Client: What is the target?

Consultant: It is a winged helix-turn-helix transcriptional regulator from Demequina, possibly just one domain of the protein. Its sequence is: MSDQKSPRCRVDDEDLAEILDLLANRWTVVTVTALEQGRSRFGEVRDMTGMSAQLQSKTLKRLEASGLVDRTVYAEVPPRVEYELSSLGESLCPVMRSINGWADEHADEVIAARAARAVDA

Client: And the site? I am starting from this 82-residue minibinder: SDEAAREARALITMRFLLRLQEVGPGQPERALDVVREYARRMEARGLKVDPPLKKQIVKRFARRIQDPEATERLRRILAAAQ

Predicted complex (target, then binder):
Amino acid sequence: MSDQKSPRCRVDDEDLAEILDLLANRWTVVTVTALEQGRSRFGEVRDMTGMSAQLQSKTLKRLEASGLVDRTVYAEVPPRVEYELSSLGESLCPVMRSINGWADEHADEVIAARAARAVDA
Amino acid sequence: SDEAAREARALITMRFLLRLQEVGPGQPERALDVVREYARRMEARGLKVDPPLKKQIVKRFARRIQDPEATERLRRILAAAQ
Repeated sequence: MSDQKSPRCRVDDEDLAEILDLLANRWTVVTVTALEQGRSRFGEVRDMTGMSAQLQSKTLKRLEASGLVDRTVYAEVPPRVEYELSSLGESLCPVMRSINGWADEHADEVIAARAARAVDA
Repeated sequence: SDEAAREARALITMRFLLRLQEVGPGQPERALDVVREYARRMEARGLKVDPPLKKQIVKRFARRIQDPEATERLRRILAAAQ
């Protein structure tokens, strides 16, 4: 193990952009938040999010494909399907709370600034 | 429109869940304050807490706070928002 002089980026720029696009999707944020409280069936997730079935299914599939959500089929009669955050998905929850905290503190300033600049345009 | 209303409901509910995560079992009054703010924000936009949503909120609150009396008070708050 050699002495390292400085840190380096672990993800290339294009991969970071794809990750940011996924995470900036509001339906991603809503769905992850709904699952943070525990394992849920599809209908229970929809009850929380209010999303259409098509949009919710698409969002869950994207999250599963990205390793953020685990889908489990329990061999029961009828079969029970549940969704939950993976360890990777759970690691996003503090990030989302930080973003929400910043928004709570500063959103009025941002909104006022946008309104003022729209009038001047 | 119905899409705009669904989006607003989803975002207000998301922010409620994020705030609820900051509260634990020893803090039932703080948790109820979070619920009151949620109900106020829903009402301010003319949004209802329909029975399926209410059921999920009650379930998550009860699991998080573990206080049956606080959970019953939550039910009353949400009944006024339906």

Consultant: The site is mostly helical, including the target's W27, V30, T33, E44, M48, N100 and D104, with loop residues such as Q37 alongside. The binder meets it with helices 1 and 3. Every structure and binding change here is a computational prediction, not an observation.

Client: Take L to Q at position 18 with R to K at position 63. In helix 1, L18 rests against the target's T33 and N100; in helix 3, R63 hydrogen-bonds to the target's Q37 backbone.

Consultant: Predicted binding is improved, so this design becomes the reference, the best so far, on which later replacements are made. Q18 hydrogen-bonds to the target's T33 and N100 and touches R97, while K63 only grazes Q37. An amide plausibly suits these polar neighbours better than leucine, though the two replacements share the credit.

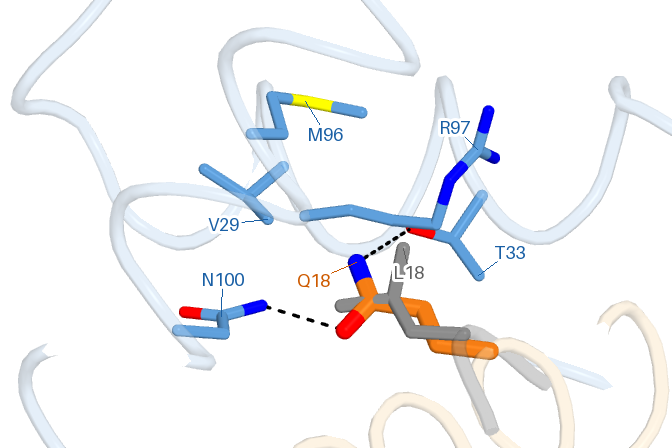
L to Q at position 18 near the target's T33, R97 and N100, with the old side chain gray, the new one orange and target residues blue. These views use one predicted model apiece and draw its polar contacts as dashes; a bond that most other predictions lack is treated as absent in the text.

Client: What about T to S at position 13, in helix 1? The threonine just brushes the target's M48.

Consultant: Predicted affinity rises, and S13 joins the reference. Serine also touches M48 only lightly, but the binder's R9 takes over from R6 against the target's G50, and its L17 reaches the target's A34. Dropping a methyl group may let the helix settle more snugly.

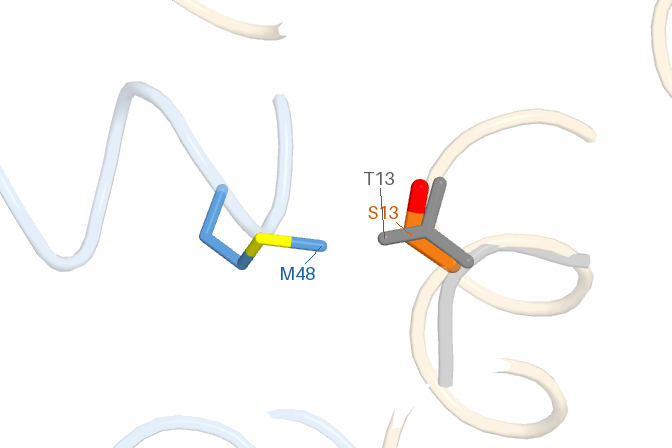
T to S at position 13, beside the target's M48.

Client: And S to F at position 13, where serine has that light contact with the target's M48?

Consultant: Predicted affinity falls sharply, so serine stays. The ring lies against M48, but the binder's L17 loses the target's A34 and M48, and its R9 loses G50. Serine, threonine and phenylalanine rank in order of increasing size, suggesting there is little room here.

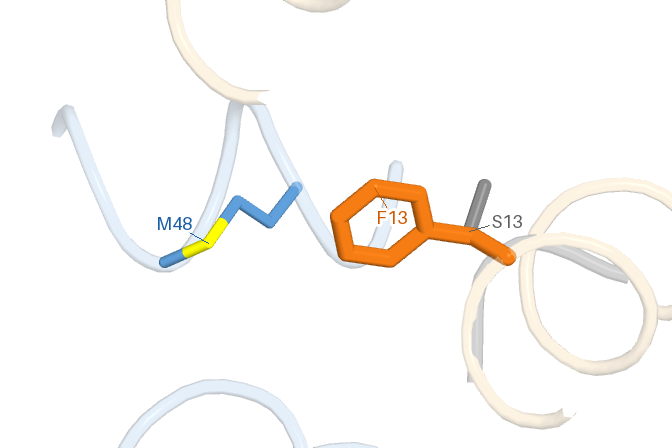
S to F at position 13, with the target's M48.

Client: Consider Q to R at both positions 21 and 56. In helix 1, Q21 touches the target's E36; in helix 3, Q56 lies against the target's E44, D47 and M48.

Consultant: Predicted binding is greatly reduced, and the reference stands. The complex is too uncertain to read contacts from. Arginine might seem a match for those acidic neighbours, but its length could crowd the interface. Neither replacement can be singled out.

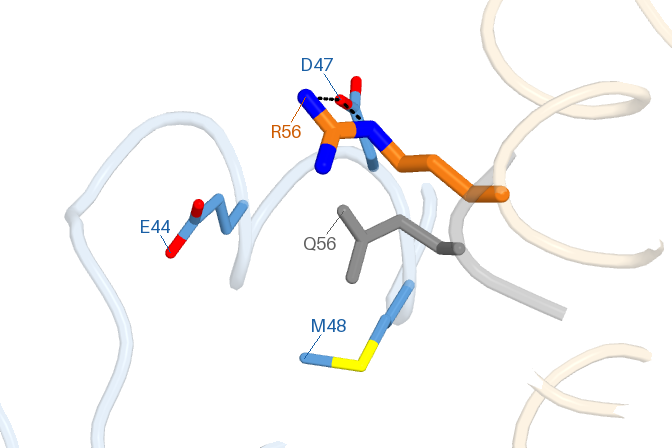
Q to R at position 56, near the target's E44, D47 and M48.

Client: How about L to A at position 17 with R to A at position 60? L17, in helix 1, sits against the target's T33, A34 and M48. R60, in helix 3, hydrogen-bonds to the target's A34 backbone and touches Q37 and M48.

Consultant: This pair is dropped, because predicted affinity falls steeply. A17 hardly reaches T33 and M48, and A60 keeps only Q37. The binder's S13 and F16 gain contacts with the target's M48, apparently without making up for the lost nonpolar surface and hydrogen bond. Each replacement's share is unknown.

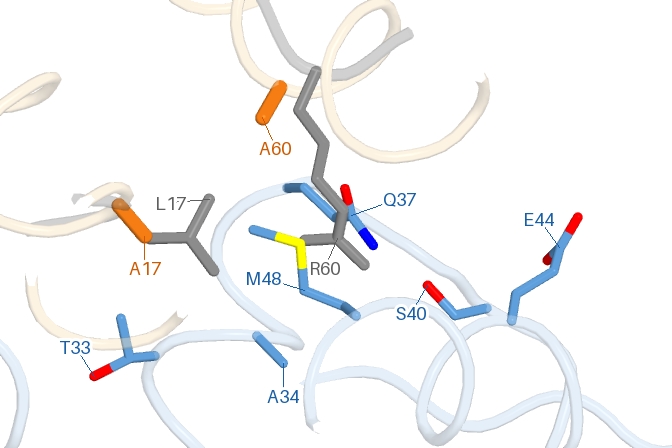
L to A at position 17 and R to A at position 60, near the target's T33, A34, Q37 and M48.

Client: Then E to Y at position 22 with I to Q at position 57? E22, in helix 1, has no lasting target contact, and I57, in helix 3, touches the target's M48.

Consultant: Predicted binding is strongly reduced, and neither is kept. No reliable placement of the binder emerges. A polar amide may be a poor substitute for isoleucine beside methionine, but the tyrosine could also contribute.

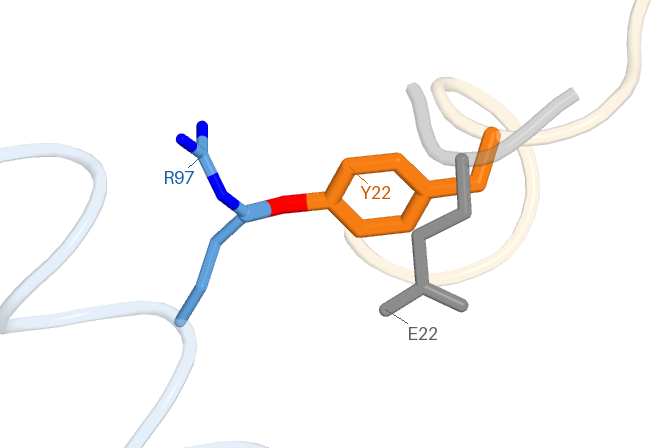
E to Y at position 22, near the target's R97.

Client: What does Q to D at position 27 do? That binder loop residue makes no regular contact with the target.

Consultant: It leaves predicted binding essentially unchanged, and the reference keeps glutamine. Aspartate does not engage the target either, so the added charge probably sits too far away to matter.

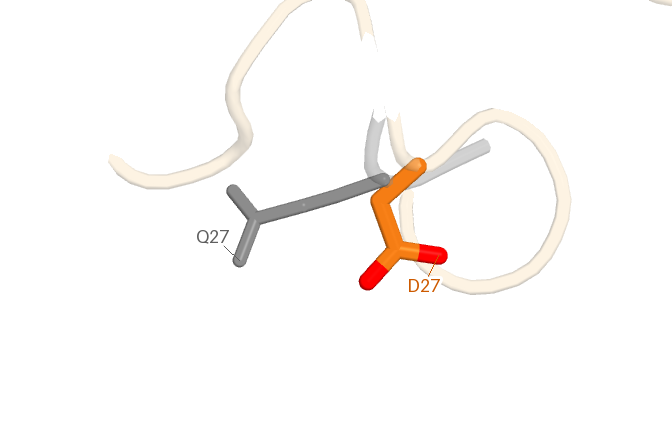
Q to D at position 27, with no target residue close enough to draw.

Client: And R to Y at position 15? This helix 1 arginine forms a salt bridge with the target's D104.

Consultant: Predicted affinity falls, so arginine remains. Tyrosine hydrogen-bonds to D104 and touches the target's N100 and G101, and the binder's E22 and R41 gain salt bridges. Further along the helix, however, the binder's R9 loses the target's D47 and G50, and its A10 loses V30. The ring may shift the helix, besides giving up a direct charge pair.

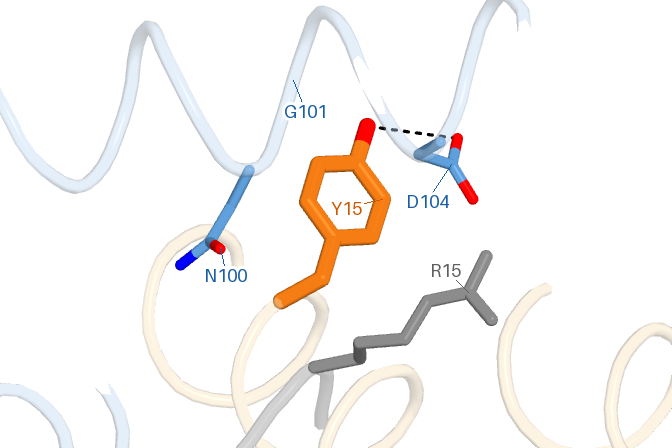
R to Y at position 15, with the target's N100, G101 and D104.

Client: What happens with I to F at position 57, where isoleucine touches the target's M48?

Consultant: There is a large fall in predicted affinity, and isoleucine is retained. F57 has no persistent target contact. Some contacts appear elsewhere, but the binder's L17 loses the target's T33, and its R9 loses D47 and G50. Being nonpolar seems insufficient here; shape probably matters too.

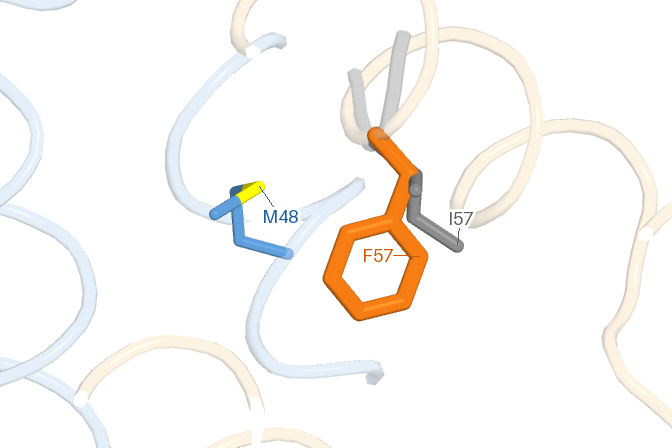
I to F at position 57, beside the target's M48.

Client: Take R to Y at position 60. The arginine hydrogen-bonds to the target's A34 backbone and lies along Q37 and M48.

Consultant: Predicted binding is much reduced, so R60 stays. Tyrosine still touches Q37 and M48, but the bond to A34 is gone. Both designs that replace R60 lose that bond and fare badly, suggesting that a long, flexible hydrogen-bond donor is valuable here.

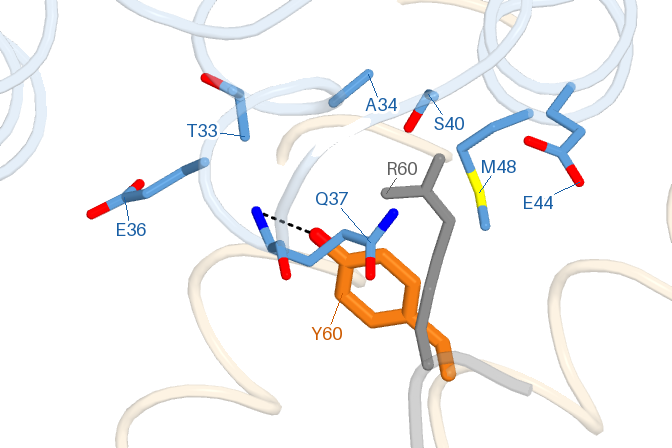
R to Y at position 60, near the target's A34, Q37 and M48.

Client: How about R to M at position 6 with L to V at position 74? R6, early in helix 1, skims the target's G50 and S52. L74, in helix 4, has no sustained target contact.

Consultant: Predicted binding is improved, and both enter the reference. M6 nestles against the target's W27, M51, S52 and L55, and the binder's S13 hydrogen-bonds to the target's M48 backbone. V74 remains off the interface. Methionine covering a largely nonpolar patch is the likelier explanation, although it is not examined alone.

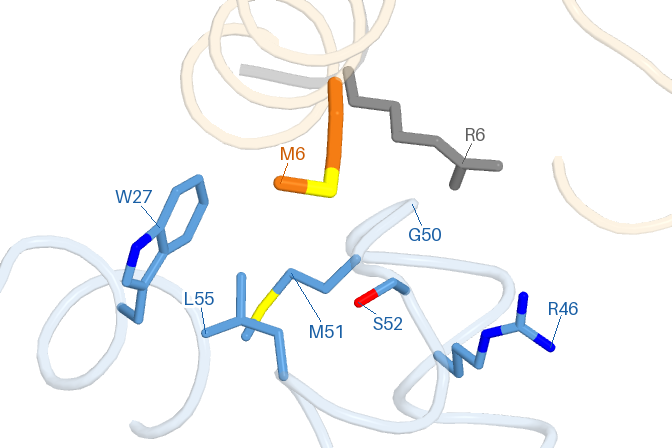
R to M at position 6, near the target's W27, M51, S52 and L55.

Client: Now E to D at positions 22 and 37, in helices 1 and 2? Neither glutamate holds a contact with the target.

Consultant: Predicted binding is about the same, so the reference keeps both glutamates. D22 forms a salt bridge with the target's R97, while D37 finds no partner. An exposed charge pair may gain little, since water already solvates both charges well.

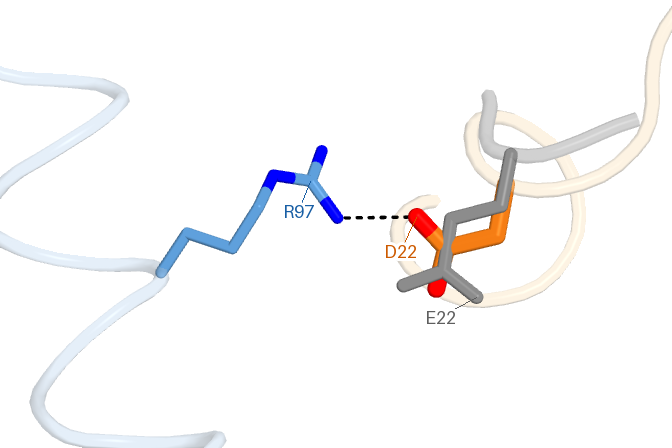
E to D at position 22, with the target's R97.

Client: And G to S at position 26, a binder loop residue with no stable target contact?

Consultant: Predicted affinity holds level, and glycine stays. Serine does not engage the target. The binder's R60 and K63 add contacts with the target's Q37, while its E7 stops resting against the target's R26, shifts that may offset each other.

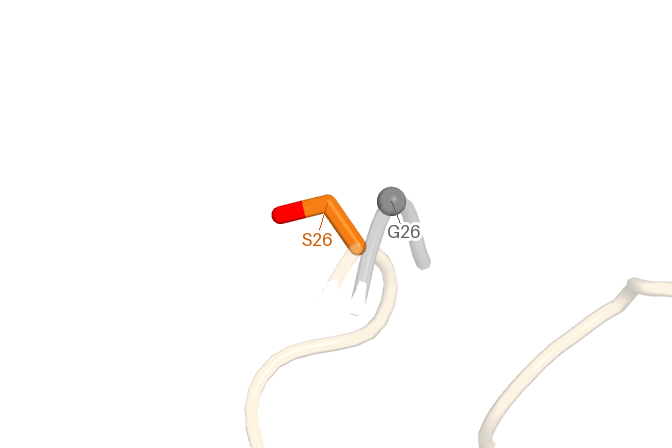
G to S at position 26, with no target residue within drawing range.

Client: What about E to D at position 22 with R to H at position 64? E22 has no firm target contact, and R64, in helix 3, grazes the target's Q37.

Consultant: Neither is adopted, as predicted binding is effectively unchanged. D22 again pairs with the target's R97, H64 only brushes Q37, and the binder's R60 gains a backbone hydrogen bond with Q37. Both replaced positions seem peripheral.

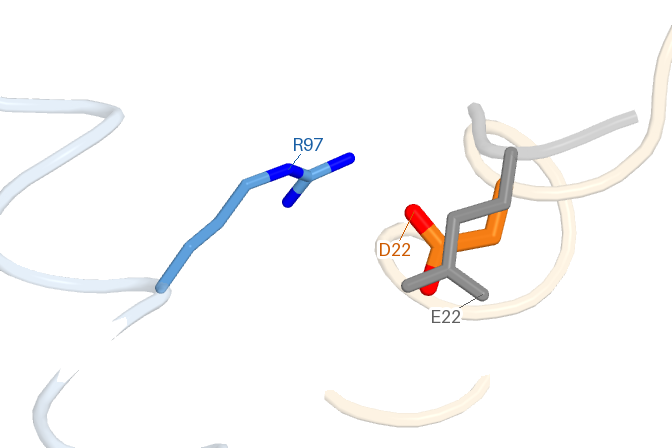
E to D at position 22, next to the target's R97.

Client: And E to D at position 22 alone, from that same unpartnered glutamate?

Consultant: Predicted affinity shows no clear change, and the reference stands. The salt bridge to the target's R97 and the binder's extra R60 bond to Q37 both recur. With the replacement isolated, these added contacts appear to bring no net benefit.

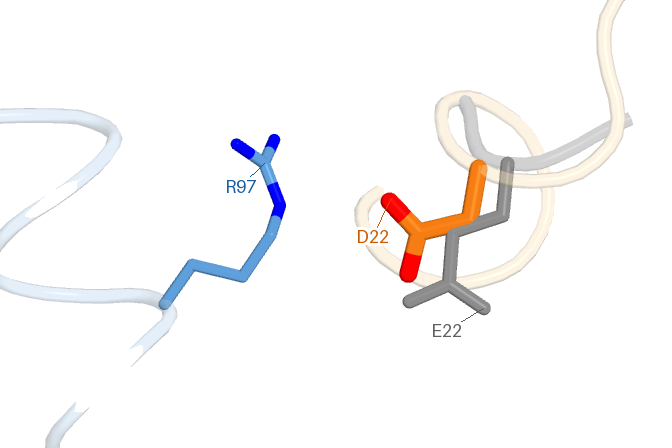
E to D at position 22, shown with the target's R97.

Client: What of E to K at position 43 with R to H at position 64? E43, in helix 2, does not engage the target, and R64 lightly touches the target's Q37.

Consultant: Predicted binding is again practically unchanged, and neither is carried forward. K43 finds no target partner and H64 stays at the fringe of Q37, which probably explains why the charge changes matter so little.

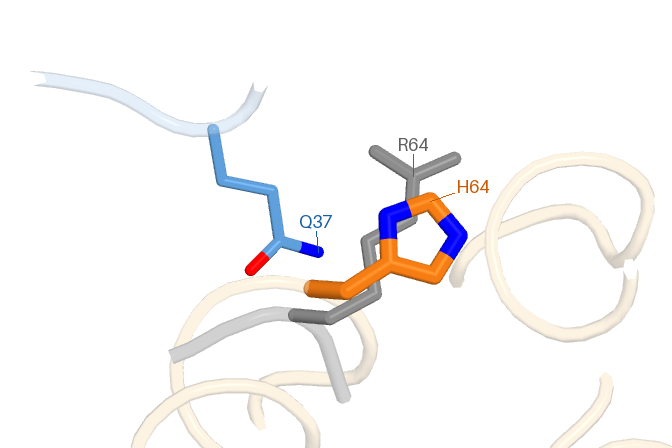
R to H at position 64, beside the target's Q37.

Client: Which design is best overall?

Consultant: The one carrying M6, S13, Q18, K63 and V74. Its predicted binding is greatly improved over the start, and its interface is modelled with confidence. Its sequence is: SDEAAMEARALISMRFLQRLQEVGPGQPERALDVVREYARRMEARGLKVDPPLKKQIVKRFAKRIQDPEATERVRRILAAAQ

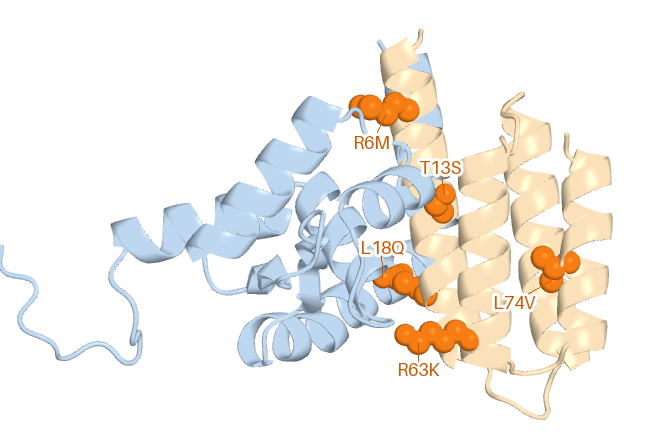
The whole final complex, with the target pale blue, the binder pale orange and side chains that differ from the start as orange spheres.

Client: So what does this target want from a binder?

Consultant: The predictions favor a close fit around the target's M48, with a small serine at binder position 13 and aliphatic side chains at 17 and 57. They favor arginine at 60, reaching the target's A34 backbone, and at 15, pairing with D104. On evidence from paired replacements, they also favor methionine at 6 against the target's W27 patch, and glutamine at 18 beside T33 and N100. The binder's M14 adds nonpolar contact, and its E7 and K59 form salt bridges with the target's R26 and E44, though none of these is varied.

The predictions argue against aromatic rings at binder positions 13, 15, 57 and 60, shrinking 17 and 60 together, and arginines at 21 and 56 together. The loop replacements and an extra salt bridge to the target's R97 offer little expected gain.